The target is a sulfatase-modifying factor enzyme-like domain-containing protein from Geobacteraceae.

Target sequence: MIRLVYYALILCCTHLPTHAAASSTLQTIPAGCFLMGNTFEDAYHIERPAHEVCISSFSMSPFPVTRGEFGMFVAETGYRTDAEKDDGCNIFDGNNWKKDPAATWRSPGFLQEADHPVVCVSWNDAGAYANWLTRKNNRIYRLPTEAEWEYAARSGGKNERFAGGDDIDKVAWYAANSENRTHSVGKKQANGLGLYDMSGNVWQWSGDWYNNRYYRMSPRNDPSGPASGTKRIFRGGSWFYDQRGARTTYRDFATPGFSSSYLGFRLVSTMPDSSPPQ

Starting minibinder sequence: GLTLEEKIENSKDDAYDWTRDLFPAGVIEQEQVILFFSEFEQMVEDEGIDWVKVTAQDVEDFVYEELK

Structure prediction before any mutation:
């Protein structure tokens, strides 16, 4: 009797999967300076003015966080998203957008595979995931700053209209080719830094507050947005938006609790400072 | 102080935000917000309106008329 219970407990413990593999191999983003903002003839008001920004080196996931990865977080912690605690997620029913009380990251209005980007997650939910992954992997994970996101999307600040070049059909899932849904991560062409889906598939939360004057007042080095605000920035376009939304310089924003079937996130990482004291 | 050009750009920034705020996220596309703002900009220029004096009410009134 006691030996059977002991064997069952040992087998349960030894068969539990480790969750250390929740993150993908990260891409190193080298330090550099670039002209942030849009200098093309199609620049929208909030993409201006273009201004010089210098970015310290960091690491970035080559993909948005997947439904499968987010599912592991929820399974391990019992986390409830803002959409699940409140009145649902914004979804497209084929004709209209609506906030649907039944829509969540599990059922965002279309079928998803485990390797699709997770959607119907708020800025707060993305932060909770990043904090969980930080503890799990003993490595700092966070949302990118807006400047980090744009620098990386543009293959290190090059003058690229879409992330990976000017041929949107090669690099992005967007309105014309998405069939009104997300797609598996990494199925379009990567940009020059080996990053996928920086244009299209899903909009991606950044860490920054939005302020319409910030581009004119941005610090040159590692800007992280204003100290306060009411809306957080997201970038990259989605399966729903046309080619204009997929441009590397295109910006949108919403309250931190907002969620939609077109909006997910990706993470960046910096190692803890390992410099010797002194 | 701010130059006149800087004051005008600040007023355009505020007008864009006021336009965006009339349309909660997830209701319409940001592209339509940009279209409404672009048309408001054109109206301000065509009417010779002083940008520095543009208000949130001016934007709301314009957008309401366009929706009729």
């Amino acid at each position: 009797m006691i030996r059977l219970v002991y064997y069952a407990l040992i087998l349960c413990c030894t068969h539990l999967p480790t969750h250390a593999a929740a993150s993908s191999t990260l891409q190193t983003i080298p330090a550099g300076c670039f002209l942030m903002g849009n200098t093309f003839e199609d620049a929208y008001h909030i993409e201006r003015p273009a201004h010089e920004v210098c970015i310290s080196s960091f690491s970035m996931s080559p993909f948005p966080v997947t439904r499968g990865e987010f599912g592991m977080f929820v399974a391990e912690t019992g986390y409830r998203t803002d959409a699940e605690k409140d009145d649902g997620c914004n979804i497209f029913d084929g004709n209209n957008w609506k906030k649907d009380p039944a829509a969540t990251w599990r059922s965002p209005g279309f079928l998803q595979e485990a390797d699709h980007p997770v959607v119907c997650v708020s800025w707060n939910d993305a932060g909770a995931y990043a904090n969980w992954l930080t503890r799990k992997n003993n490595r700092i994970y966070r949302l990118p700053t807006e400047a980090e996101w744009e620098y990386a999307a543009r293959s290190g600040g090059k003058n690229e209209r879409f992330a990976g070049g000017d041929d949107i059909d090669k690099v992005a899932w967007y309105a014309a080719n998405s069939e009104n849904r997300t797609h598996s991560v990494g199925k379009k062409q990567a940009n020059g830094l080996g990053l996928y889906d920086m244009s299209g598939n899903v909009w991606q939360w950044s860490g920054d507050w939005y302020n319409n004057r910030y581009y004119r007042m941005s610090p040159r080095n590692d800007p992280s947005g204003p100290a306060s605000g009411t809306k957080r920035i997201f970038r990259g376009g989605s399966w729903f938006y046309d080619q204009r939304g997929a441009r590397t310089t295109y910006r949108d924003f919403a309250t931190p609790g907002f969620s939609s079937s077109y909006l997910g996130f990706r993470l960046v990482s910096t190692m803890p400072d390992s410099s010797p004291p002194q | 102080g701010l130059t006149l050009e800087e004051k005008i750009e600040n007023s355009k920034d505020d007008a864009y935000d006021w336009t965006r705020d009339l349309f909660p996220a997830g209701v319409i596309e940001q592209e339509q917000v940009i279209l409404f703002f672009s048309e408001f900009e054109q109206m301000v220029e065509d009417e010779g309106i002083d940008w520095v004096k543009v208000t949130a009410q001016d934007v709301e009134d314009f957008v309401y008329e366009e929706l009729k």

Every structure and outcome here reflects a computed view of the interface, not a laboratory measurement.

Problem: What does E9Q, in the binder's first helix, do to the starting design?

Solution: Predicted binding is essentially unchanged. E9 only grazes the target's H45 and R216, and Q9 grazes just R216, so this charge seems to matter little. The starting design remains the template, the best design so far, on which the next candidate is built.

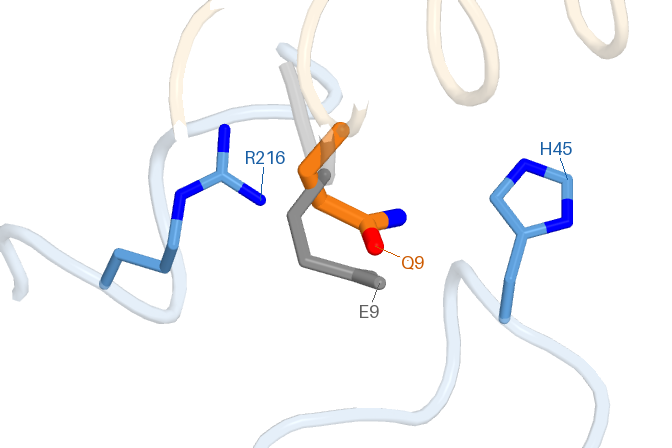
E9Q beside target H45 and R216, with the old side chain gray, the new one orange and target residues blue. Each close-up shows one of several predicted models, with close polar atoms joined by dashes; the discussion ignores those that don't recur across predictions.

Problem: How does G26F, in a binder loop, compare with the template?

Solution: This candidate is predicted to bind worse and is set aside. G26 lies at the fringe of the target's F258 and Y262, while the mutant cannot be placed reliably. The loop may need glycine's small size or backbone freedom.

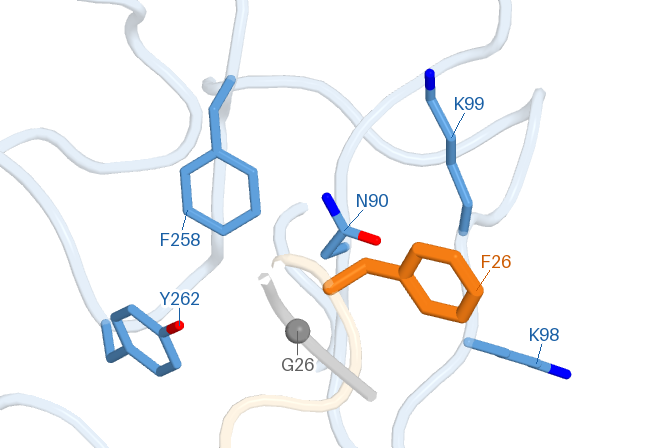
G26F with target N90, K98, K99, F258 and Y262.

Problem: What about N10D/K12S/E29V, spanning helix 1 and the following loop?

Solution: Predicted binding is reduced, so the template stays. Binder N10 rests against target R213 and hydrogen-bonds to R216, binder K12 leans on target H45, and binder E29 brushes target Y241. The candidate has no dependable pose, and the blame cannot be assigned to one mutation.

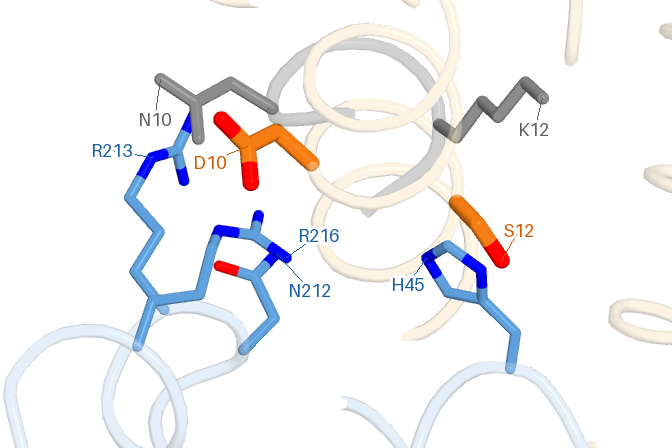
N10D/K12S laid onto the template's pose, with target H45, N212, R213 and R216.

Problem: What follows from F23W/I34P, in helices 1 and 2 respectively?

Solution: Predicted binding is greatly improved, and this candidate becomes the template. F23 has no lasting contact, whereas the larger W23 reaches the target's F258. P34 sits against target Y44 and Y250, as I34 does.

The pose also shifts. Binder R20 gains a hydrogen bond to the backbone of target F253. Binder Q30 trades packing against target Y250 and a hydrogen bond to the R251 backbone for packing and hydrogen bonding with Y262. Binder E31 loses its salt bridge to target R244. Either mutation, or both, could drive the gain.

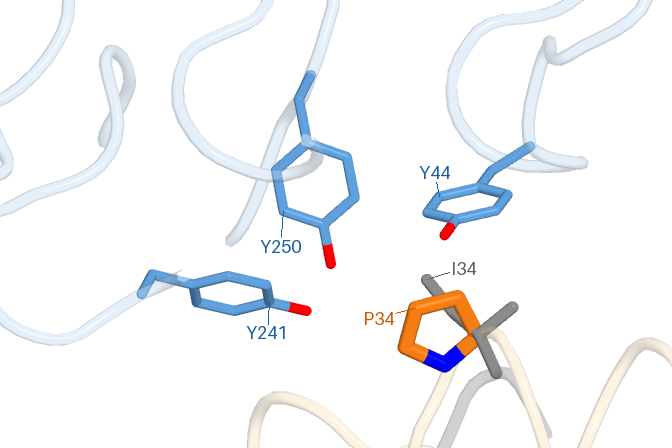
I34P with target Y44, Y241 and Y250.

Problem: What does K12T/Y16I/F37N, across helices 1 and 2, do?

Solution: It is predicted to bind far more weakly and is not kept. In the template, binder Y16 lies against target H45 and I46, while binder F37 presses on H45 and binder K12 skims it. The candidate has no trustworthy pose, plausibly because the aromatic cover over this patch is gone.

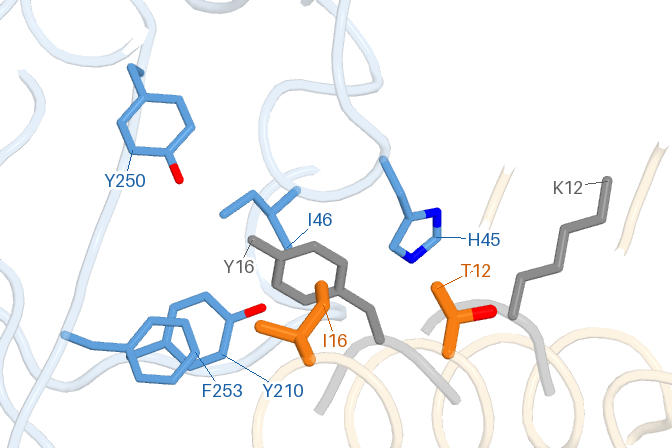
K12T/Y16I with target H45, I46, Y210, Y250 and F253.

Problem: How does L35Y, in helix 2, fare?

Solution: The predicted effect is negative, and leucine stays. L35 lightly touches the target's R244, while tyrosine finds no steady partner. So small a change in contacts does not readily explain the result.

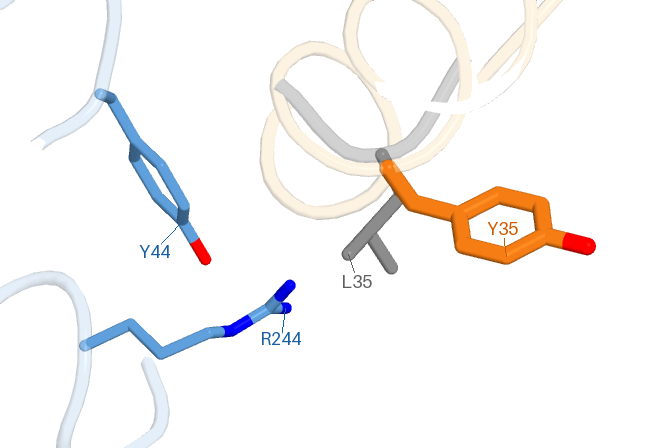
L35Y with target Y44 and R244.

Problem: What happens with D17F, in helix 1?

Solution: Predicted binding is sharply reduced, so aspartate is kept. D17 both hydrogen-bonds to and nestles against the target's Y210 and N212. Phenylalanine's side chain cannot form those bonds and adds bulk at a polar site, which probably explains why no convincing pose emerges.

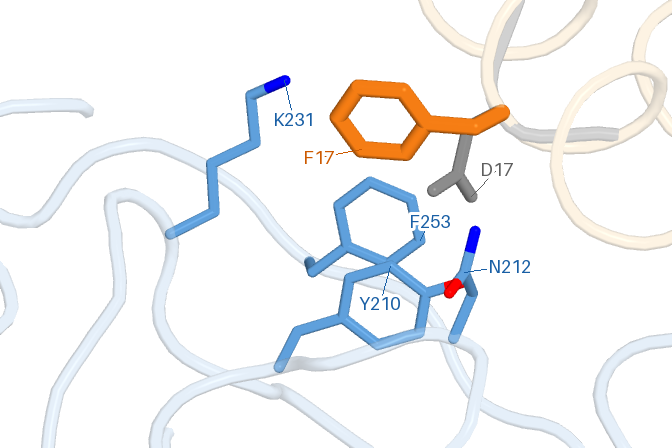
D17F laid onto the template's pose, with target Y210, N212, K231 and F253.

Problem: Does D14A/E41L, removing acids from helices 1 and 2, help or hurt?

Solution: It is predicted to bind far worse and is dropped. D14 hydrogen-bonds to the target's N212 and forms a salt bridge with its R213, while E41 has no regular partner on the target. D14A is the likelier culprit, but it is not tested alone, and the candidate's pose is uncertain.

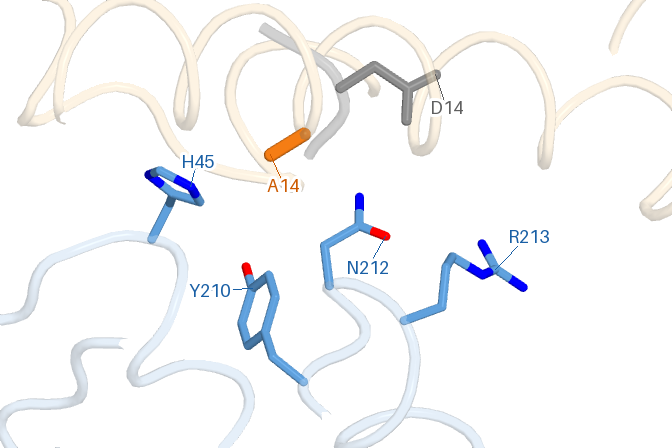
D14A with target H45, Y210, N212 and R213.

Problem: With F23W/I34P still the template, what is the effect of S38N, in helix 2?

Solution: The candidate is predicted to bind more tightly and becomes the template. S38 makes no steady contact, but the longer asparagine just reaches the target's Y44. That touch may help, though it is too faint to be a full explanation.

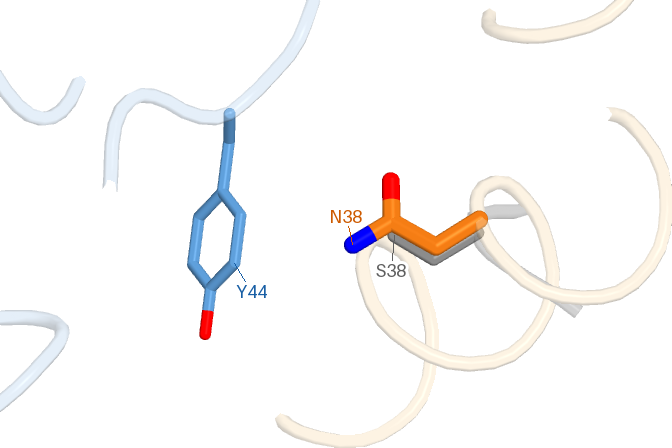
S38N with target Y44.

Problem: And E31P, also in helix 2?

Solution: Predicted binding is reduced, and the template stands. E31 rests on the target's Y241. P31 keeps that contact, adds target F240 and hydrogen-bonds through its backbone to target R244, so the contacts do not explain the loss.

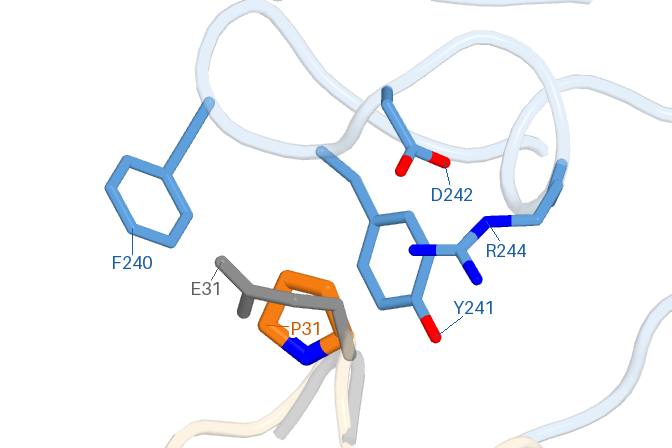
E31P with target F240, Y241, D242 and R244.

Problem: How does Y16V, in helix 1, compare?

Solution: The predicted effect is strongly negative, so tyrosine stays. Y16 lies against the target's H45 and I46. Valine touches both and target Y44 too, while binder K12 settles onto H45. The partners alone do not account for the drop, but a small, branched side chain may cover them less well and favor the helix less.

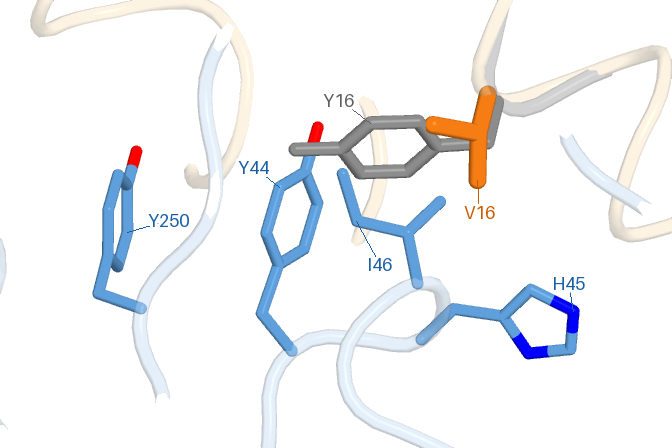
Y16V with target Y44, H45, I46 and Y250.

Problem: What comes of D14K/Y16V/E31D, across helices 1 and 2?

Solution: This candidate is predicted to bind far worse and is discarded. Its pose is unresolved. Y16V is already costly alone, and D14K puts a positive charge where aspartate pairs with the target's R213. The effect of shortening E31, next to target Y241, cannot be separated out.

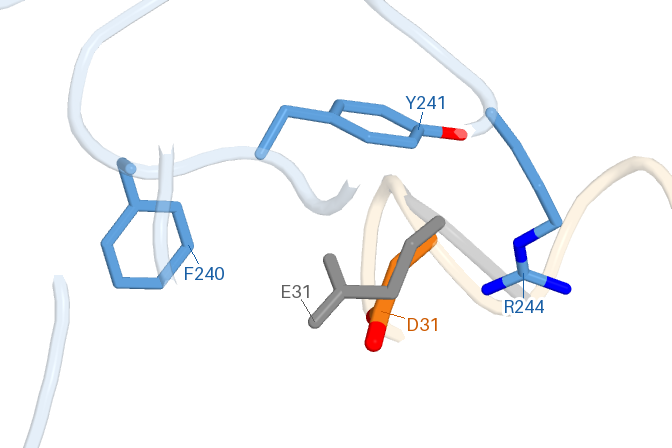
E31D laid onto the template's pose, with target F240, Y241 and R244.

Problem: Where does W23R/E31W, in helices 1 and 2, rank?

Solution: Predicted binding is much reduced, leaving the template in place. W23 grazes the target's D252 and Y262 here, and R23 forms a salt bridge with D252. Position 31 moves from target Y241 to R244. Meanwhile binder Q30 loses its hold on Y262 and binder L35 comes off R244, losses that may outweigh the new charge pair.

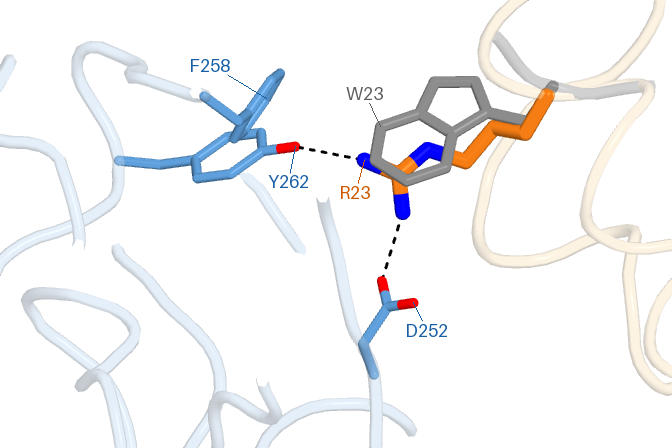
W23R with target D252, F258 and Y262.

Problem: What does F37S do in helix 2?

Solution: It is predicted to bind more weakly, and phenylalanine is retained. F37 presses on the target's H45, whereas serine makes no lasting contact. Binder K12 moves onto H45 and the backbone of binder E31 bonds to target R244, apparently without making up for the ring.

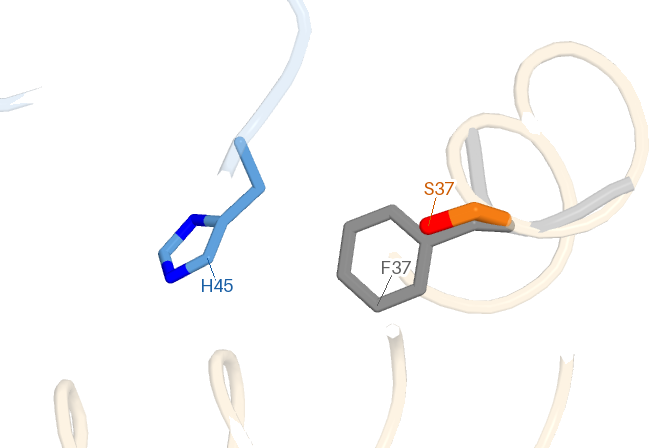
F37S with target H45.

Problem: How about R20D/Q30R, changing charges in helices 1 and 2?

Solution: The predicted effect is large and negative, so neither mutation is kept. R20 forms a salt bridge with target D252 and hydrogen-bonds to the F253 backbone. D20 still touches F253 and pairs with target K231, but sits close to the like-charged D252. R30 takes over R20's polar partners and keeps Q30's hydrogen bond to target Y262, while binder D17 loses its packing against target Y210. Repulsion at D252 is one plausible cause.

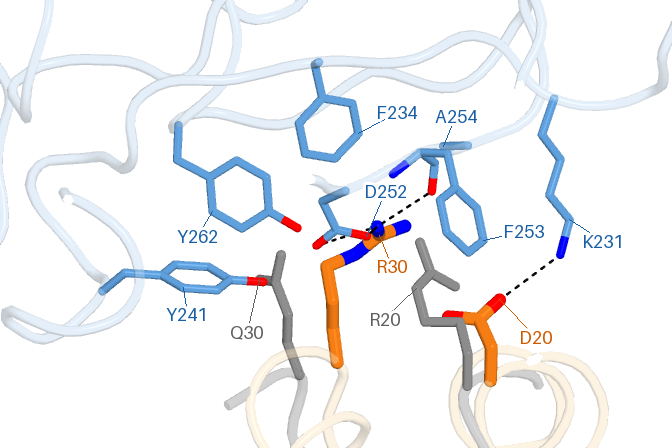
R20D/Q30R with target K231, F234, Y241, D252, F253, A254 and Y262.

Problem: What results from R20H/E31M/Y64K, in helices 1, 2 and 3?

Solution: Predicted binding is improved, making this the template. H20 keeps R20's packing against target F253, loses the bond to its backbone, and meets target D252 with a hydrogen bond instead of a salt bridge. Where E31 rests only on target Y241, M31 spreads over F240, Y241 and D242 and bonds to Y241 through its backbone. Binder N38 now sits against target Y44. Position 64 has no lasting partner on the target either way. The broader packing may help, but no mutation is isolated.

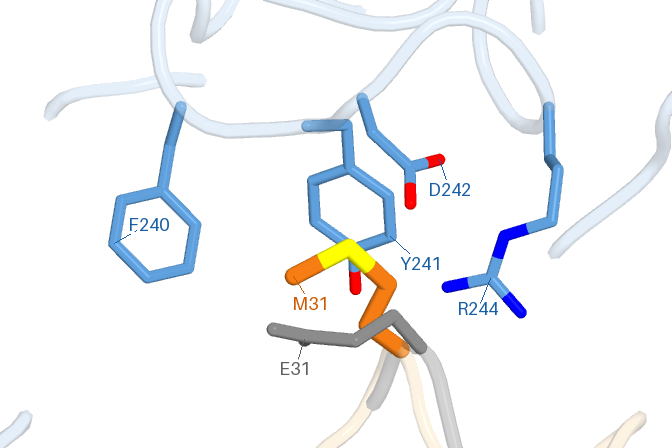
E31M with target F240, Y241, D242 and R244.

The best design overall carries R20H/F23W/E31M/I34P/S38N/Y64K and is predicted to bind far better than the start, with a confidently modelled interface.

Final sequence: GLTLEEKIENSKDDAYDWTHDLWPAGVIEQMQVPLFFNEFEQMVEDEGIDWVKVTAQDVEDFVKEELK

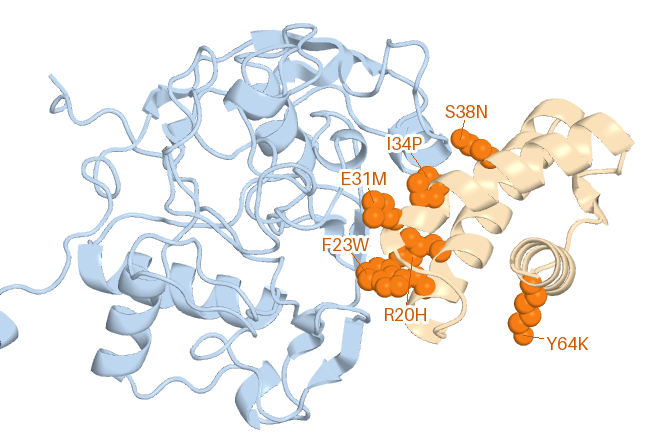
The final complex, with the target pale blue, the binder pale orange and side chains that differ from the start as orange spheres.

So what does this target want? Along binder helix 1, the predictions favor polar and acidic side chains: N10, D13, D14, D17 and D21 face the target's Y210, N212, R213, R216 and K231, with the clearest evidence for D17. They also favor aromatic rings at binder positions 16 and 37, over target H45, and a hydrogen-bond donor at binder position 20, facing target D252.

In helix 2, the best model has Q30 bonding to target D252 and Y262, L35 against target R244 and N38 against target Y44. Binder W23, M31 and P34 supply nonpolar packing, though each is favored only in combination with other mutations.

The predictions argue against shrinking the aromatics at binder positions 16 and 37, putting bulky rings at 17, 26 or 35, or placing proline at 31. Less directly, they disfavor losing the acid at 14 or introducing one at 20. Extra contacts alone do not ensure better predicted binding.